Target, a phage-related protein from Bacillota: MTDHNDLVNHPSHYKKFNFEAIEVIDEVAPAFEPKLSFSIGNALKYILRAPFKGTTSQDLEKAVWYLKHAIKLLDVK

Starting design, an 81-residue minibinder: NEEEEEIREFFRRLRRKIKKLFEKIIKGYDEEEEELEEEEEEEEEEIEEIKKIKRLLFEIRELLFEIADRVEEEELKELQQ

A model of the two together, with the target as the first chain:
Amino acid sequence: MTDHNDLVNHPSHYKKFNFEAIEVIDEVAPAFEPKLSFSIGNALKYILRAPFKGTTSQDLEKAVWYLKHAIKLLDVK
Amino acid sequence: NEEEEEIREFFRRLRRKIKKLFEKIIKGYDEEEEELEEEEEEEEEEIEEIKKIKRLLFEIRELLFEIADRVEEEELKELQQ
């Protein structure tokens, strides 16, 4: 069984925006320590997911939560 | 020094990429809002949802800028140790 999705990473026209977002994710999440990269990665995932579901506001609120969590981790010295 | 400028350059580039990404995202919602505003008043609930989405996107962008700023400051401080 061939996996054609790895050859077509994304539906081309709808995913052009998401492809550029993936580039930002690839630079943002790894730039931070593992504890921050998990929270930042989850936040970016919800941002990317938001346009495709009927729960856009809820997904973005989850992104806010993860980013605030990352900030709390930075406040711990 | 060279290491300090390398850190500053990295985060400057990162913030620029974040800014451009969010400009594209928000522009898409601005266009959707404009299309709905040209329709009948029954679309008011959809317009308010898009405005809520844009407000959340602005908050998310600012949180990312804050995180980038704070991590940059920490890396510069560690460099000085």

The site was a largely helical, hydrophobic surface. The binder's first helix lay along target Phe17, Val24, Val28 and Ala31, and its second along target Leu60, Val64, Leu67, Ile71 and Leu74, with salt bridges at the margins. All structures and binding changes here were computed, and none was observed experimentally.

## Variant 1

The starting design, the initial parent, received p.Leu14His, p.Arg70Tyr and p.Val71Met. Leu14 had touched target Val28, Arg70 target Leu74 and Asp75, and Val71 target Phe32 and Leu74. The variant was predicted to bind worse. His14 and Tyr70 made hydrogen bonds to the target backbone, perhaps too little compensation for losing the Asp75 salt bridge and Met71's shift from target Leu74 toward Glu33.

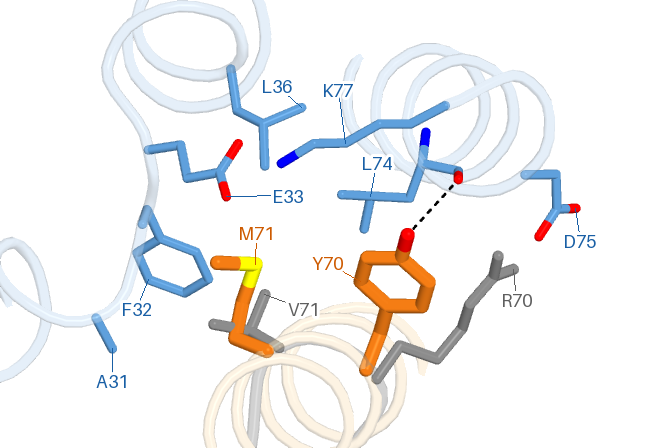
Mutations p.Val71Met and p.Arg70Tyr near target Phe32, Leu74 and Asp75, with old side chains gray, new ones orange and target residues blue. Here and below, any dashes link polar atoms that lie close in one sampled model; a bond that most other predictions lack is treated as absent in the text.

## Variant 2

Next came p.Leu21Trp, p.Lys52His, p.Ile53Phe and p.Glu66Ile. On the target, Leu21 had contacted Ala21 and Val24, Lys52 Ser57 and Glu61, Ile53 Thr56 and Leu60, and Glu66 Ile71. The predicted effect was neutral, and the parent stayed. Trp21 additionally reached target Leu44, Ile47 and Leu48, but losing the Glu61 salt bridge may have offset that packing.

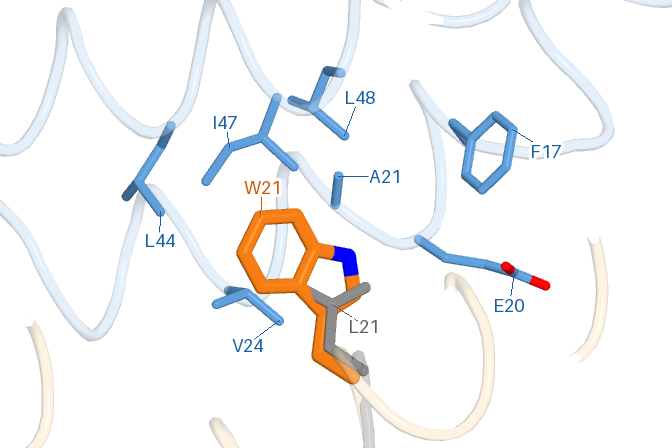
Mutation p.Leu21Trp near target Val24, Leu44, Ile47 and Leu48.

## Variant 3

Mutations p.Ile67Gln, p.Arg70Leu and p.Val71Arg altered the second helix, where Ile67 sat among target Phe32, Leu67, Ile71 and Leu74, and Arg70 and Val71 also met target Leu74. They were predicted to be strongly deleterious. No reliable binding pose emerged, so I could only suspect that polar side chains suited this greasy patch poorly.

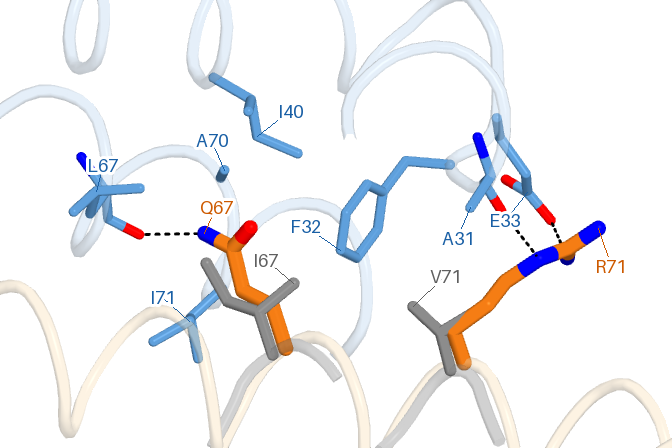
Mutations p.Ile67Gln and p.Val71Arg with target Phe32, Leu67 and Ile71.

## Variant 4

This variant paired p.Gly28Tyr with p.Ile60Asn. Gly28 had no stable partner, while Ile60 rested against target Ile47, Leu60, Ala63, Val64 and Leu67. It was predicted to bind better and became the parent. Tyr28 reached target His13. Asn60 kept most of the old packing and hydrogen-bonded to the backbone of target Leu60 and Val64, which plausibly paid for burying an amide. Either mutation could have driven the gain.

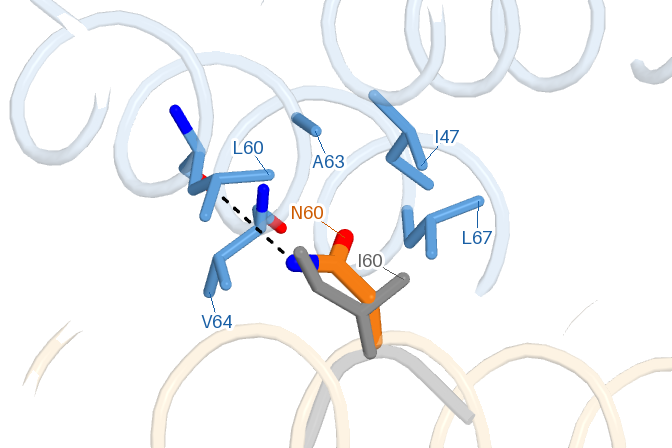
Mutation p.Ile60Asn among target Ile47, Leu60, Val64 and Leu67.

## Variant 5

Mutations p.Tyr28Val and p.Val71Ile replaced the residues touching target His13 and target Phe32 and Leu74, respectively. The pair was predicted to be neutral and was not kept. Val28 found no partner, while Ile71 added target Leu36. Either the changes cancelled or neither contact mattered much.

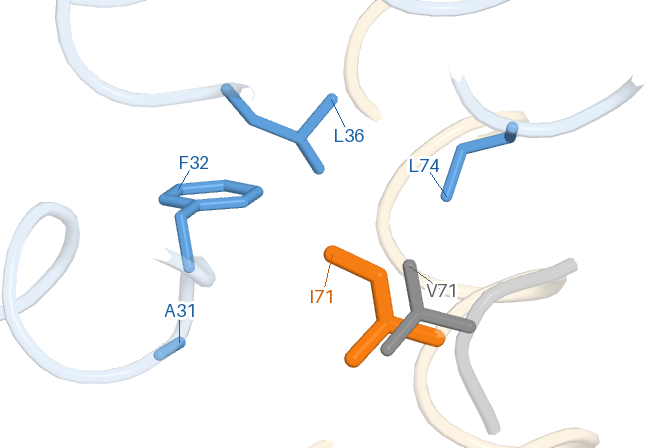
Mutation p.Val71Ile beside target Phe32, Leu36 and Leu74.

## Variant 6

Here p.Lys17Tyr, p.Glu32Val, p.Asn60Phe and p.Glu74Leu came together. Lys17 had paired with target Glu27 and Asn60 with the target backbone; Glu32 and Glu74 made little or no contact. The predicted effect was negative. Phe60 extended to target Ala43 and Leu44, but the pose moved, and the backbone hydrogen bonds and the salt bridges to target Glu27 and Glu20 disappeared. The added packing apparently could not replace them.

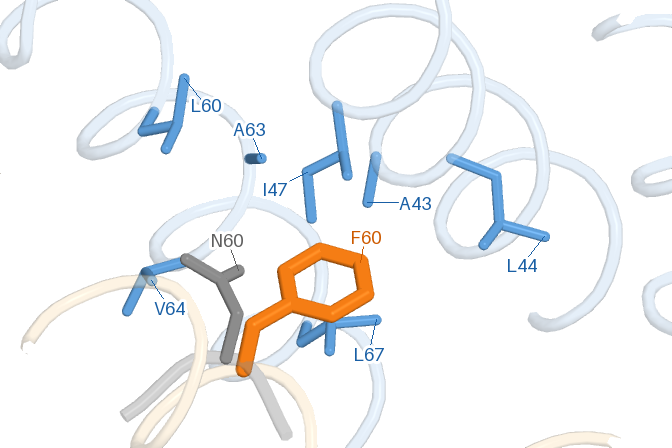
Mutation p.Asn60Phe with target Ala43, Leu44, Ile47 and Val64.

## Variant 7

Mutation p.Glu32Thr changed a noncontacting residue, and p.Ile67Met one that now touched target Phe32, Ile40, Leu67 and Ile71. Predicted binding was worse. Met67 gained target Ala70 but let go of Phe32 and Leu67. With Thr32 still off the interface, the likelier cause was a flexible chain fitting the hollow less well than branched isoleucine.

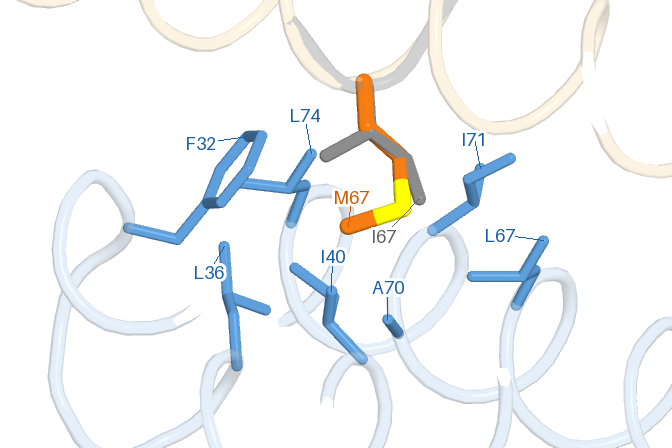
Mutation p.Ile67Met among target Phe32, Ile40, Leu67 and Ala70.

## Variant 8

The mutations were p.Glu35Gln, p.Glu39Lys, p.Leu56Ile and p.Glu66Asp. The first two sites lacked partners; Leu56 lay on target Ser57, Leu60 and Glu61, and Glu66 on target Ile71. The set was predicted to be deleterious. Ile56 kept the same neighbours, shorter Asp66 only grazed target Ile71, and binder Glu74 approached the like-charged target Glu33. No single cause stood out.

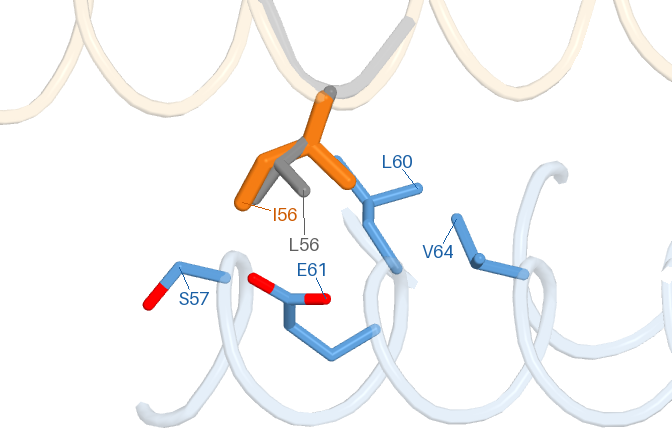
Mutation p.Leu56Ile against target Ser57, Leu60 and Glu61.

## Variant 9

This variant carried p.Phe10Lys, p.Glu59Ile, p.Glu62Asp and p.Val71Ser. Phe10 had touched target Ala31, Glu59 target Val64 and Lys68, and Val71 target Phe32 and Leu74; Glu62 had no partner. The predicted effect was positive, making this the parent. Lys10 hydrogen-bonded to the target Ala31 backbone, and Ile59 gave target Val64 a nonpolar neighbour at the cost of the Lys68 salt bridge. Ser71 retained only target Phe32, and its small size may have let binder Ala68 reach that ring too.

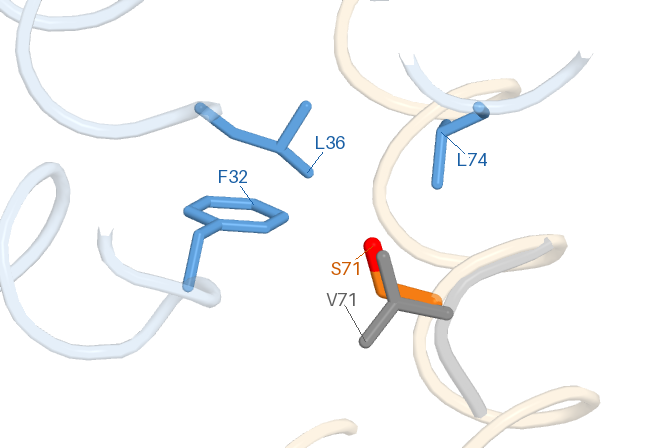
Mutation p.Val71Ser near target Phe32 and Leu74.

## Variant 10

Mutations p.Leu14Val, p.Lys24Glu and p.Glu46Ala followed. Leu14 had covered target Val28, Ala31 and Phe32, Lys24 had paired with target Glu20, and Glu46 was free. The combination was predicted to be beneficial and was carried forward. Glu24 lay along the target's Phe17–Phe19 loop and hydrogen-bonded to Asn18. Val14 kept only target Phe32, which binder Phe11 now joined. The first helix seemed better seated, though no mutation could be credited alone.

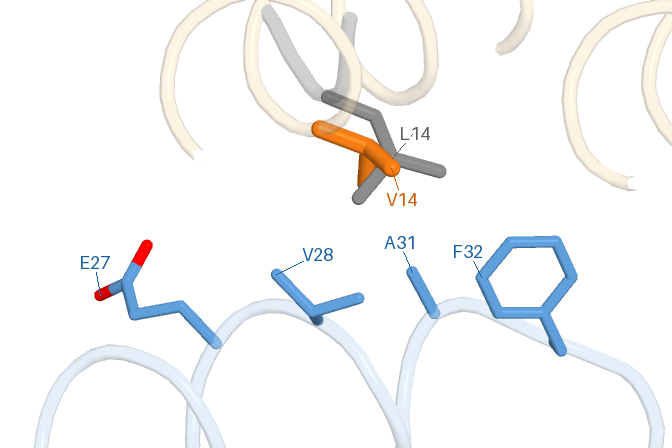
Mutation p.Leu14Val near target Val28, Ala31 and Phe32.

## Variant 11

In p.Lys20Met, p.Tyr29Met and p.Asn60Phe, the first two residues had only brushed the target, near Asn18 and Pro51 respectively, while Asn60 bonded to its backbone. The variant was predicted to bind far worse. Met29 touched target Pro51, and Phe60 preserved the packing but lost the hydrogen bonds. That loss, shared with variant 6, suggested that they mattered.

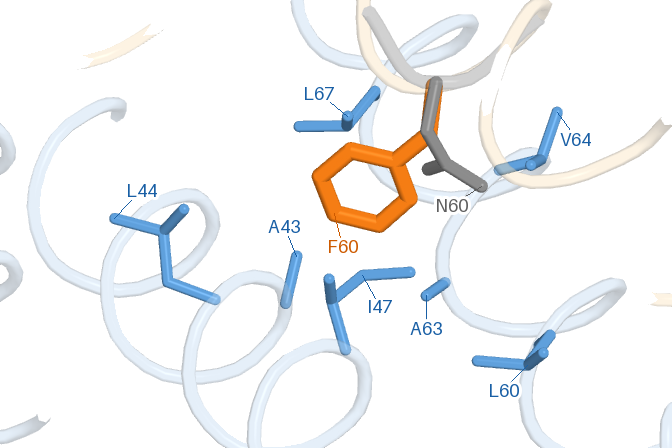
Mutation p.Asn60Phe among target Ile47, Ala63, Val64 and Leu67.

## Variant 12

Mutations p.Ile25Lys, p.Ile50Val and p.Ser71Val affected a contact with target Phe17, a noncontacting site and a contact with target Phe32, respectively. The predicted effect was strongly negative. Val71 regained target Leu74, but Lys25 turned to target Ile47 and Leu48, and binder Glu24 also left target Phe17. Placing a charge among hydrophobic residues was probably costly, despite a hydrogen bond to the Ile47 backbone.

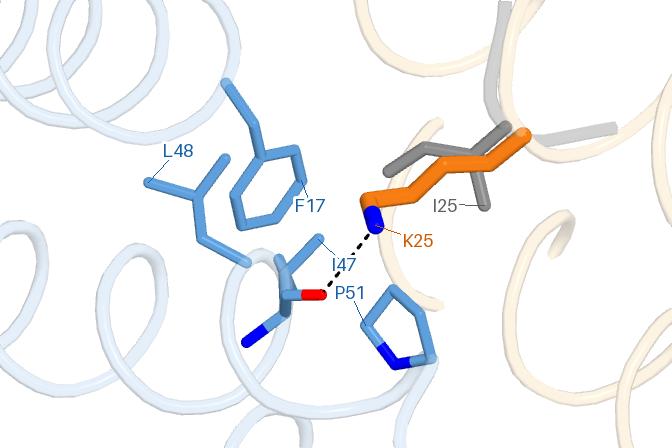
Mutation p.Ile25Lys near target Phe17, Ile47 and Leu48.

## Variant 13

The first helix received p.Lys10Leu, p.Val14Leu, p.Ile25Lys and p.Tyr28Gly. Lys10 had bonded to target Ala31, Val14 touched target Phe32, and Ile25 and Tyr28 both met target Phe17. Together these were predicted to be highly deleterious. Leu14 packed more broadly, but Leu10 could not make the hydrogen bond, and binder positions 24, 25 and 28 all lost target Phe17. Lys25 was again a suspect.

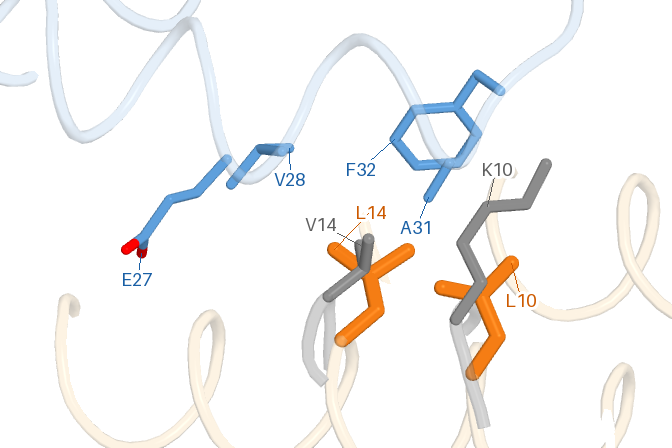
Mutations p.Val14Leu and p.Lys10Leu beside target Val28, Ala31 and Phe32.

## Variant 14

Mutation p.Leu21Gln replaced a residue lying on target Phe19 and Leu48, and p.Ile67Ala one lying on target Phe32, Leu67, Ile71 and Leu74. Much weaker binding was predicted. Gln21 touched only target Val24 and Ala67 only target Phe32, so both helices had probably lost a hydrophobic anchor.

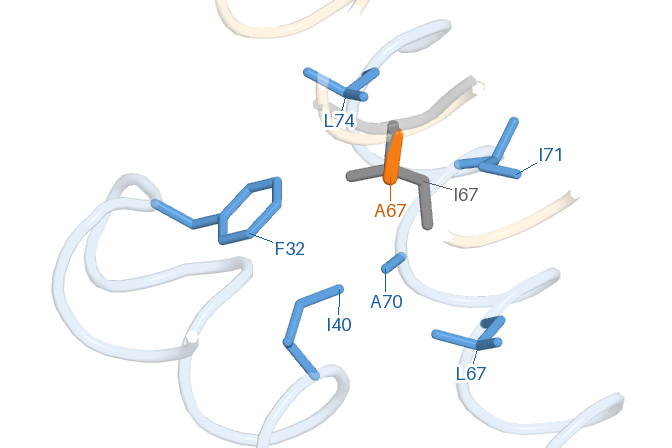
Mutation p.Ile67Ala amid target Phe32, Leu67, Ile71 and Leu74.

## Variant 15

This variant combined p.Arg13Ser, p.Leu56Met and p.Leu64Ala. Arg13 had skimmed target Glu27, Leu56 had met target Ser57, Leu60 and Glu61, and Leu64 target Leu67. It was predicted to bind worse. Met56 kept its neighbours, but Ala64 hardly reached target Leu67, and the salt bridge from binder Lys52 to target Glu61 broke. The second helix's grip had likely loosened.

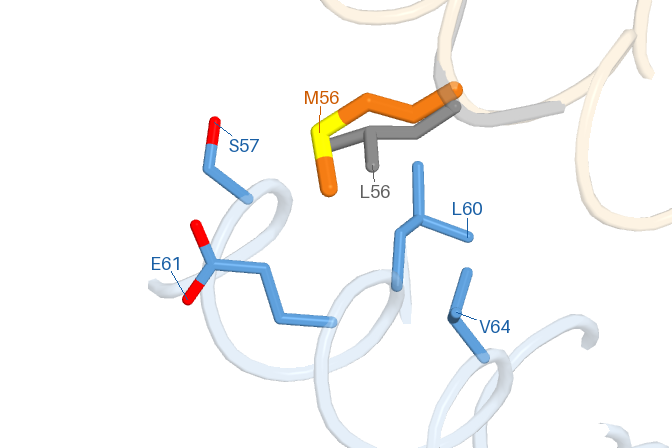
Mutation p.Leu56Met beside target Ser57, Leu60 and Glu61.

## Variant 16

Mutations p.Tyr29Val, p.Leu57Trp and p.Ile67Val changed a faint contact around target Pro51, a contact with target Leu60, and the residue among target Phe32, Leu67, Ile71 and Leu74. The predicted effect was large and negative. Trp57 added target Ala50 and Pro51, but Val67 exchanged target Leu67 and Leu74 for Ile40 and Ala70, and the Glu61 salt bridge was lost. Bulk at 57 or shortening at 67 may have unseated the helix.

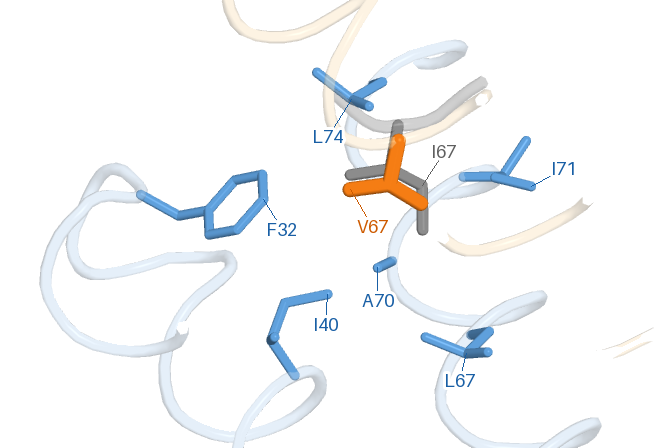
Mutation p.Ile67Val near target Phe32, Ile40, Leu67 and Leu74.

## The final design

Variant 10, which also carried the mutations of variants 4 and 9, was best overall. It was predicted to bind far better than the starting design, with a confidently modelled interface.

Final sequence: NEEEEEIREKFRRVRRKIKKLFEEIIKYYDEEEEELEEEEEEEEEAIEEIKKIKRLLFINRDLLFEIADRSEEEELKELQQ

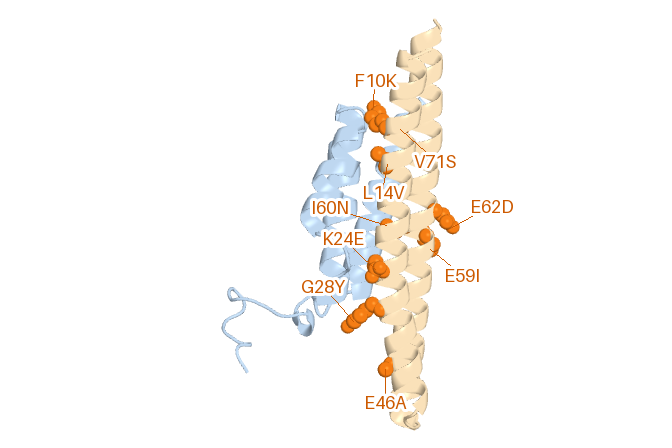
The final complex, with the target pale blue, the binder pale orange and side chains differing from the start as orange spheres.

Although mutations were never tested singly, the predictions favored hydrophobic anchors joined by a few well-placed polar groups. On the binder's second helix, that meant isoleucine at 67 among target Phe32, Leu67, Ile71 and Leu74, leucines at 56, 57 and 64, and asparagine at 60 to bond with the target backbone. Lys52 and Arg70 supplied flanking salt bridges to target Glu61 and Asp75, and small serine sufficed at 71.

On the first helix, the favored arrangement put Leu21, Glu24, Ile25 and Tyr28 against the target's Phe17–Phe19 loop, Phe11 and Val14 on target Phe32, and Lys10 at the target Ala31 backbone. The predictions argued against phenylalanine at 60, lysine at 25 and every replacement tried for Ile67. Larger side chains often reached more of the target without improving predicted binding.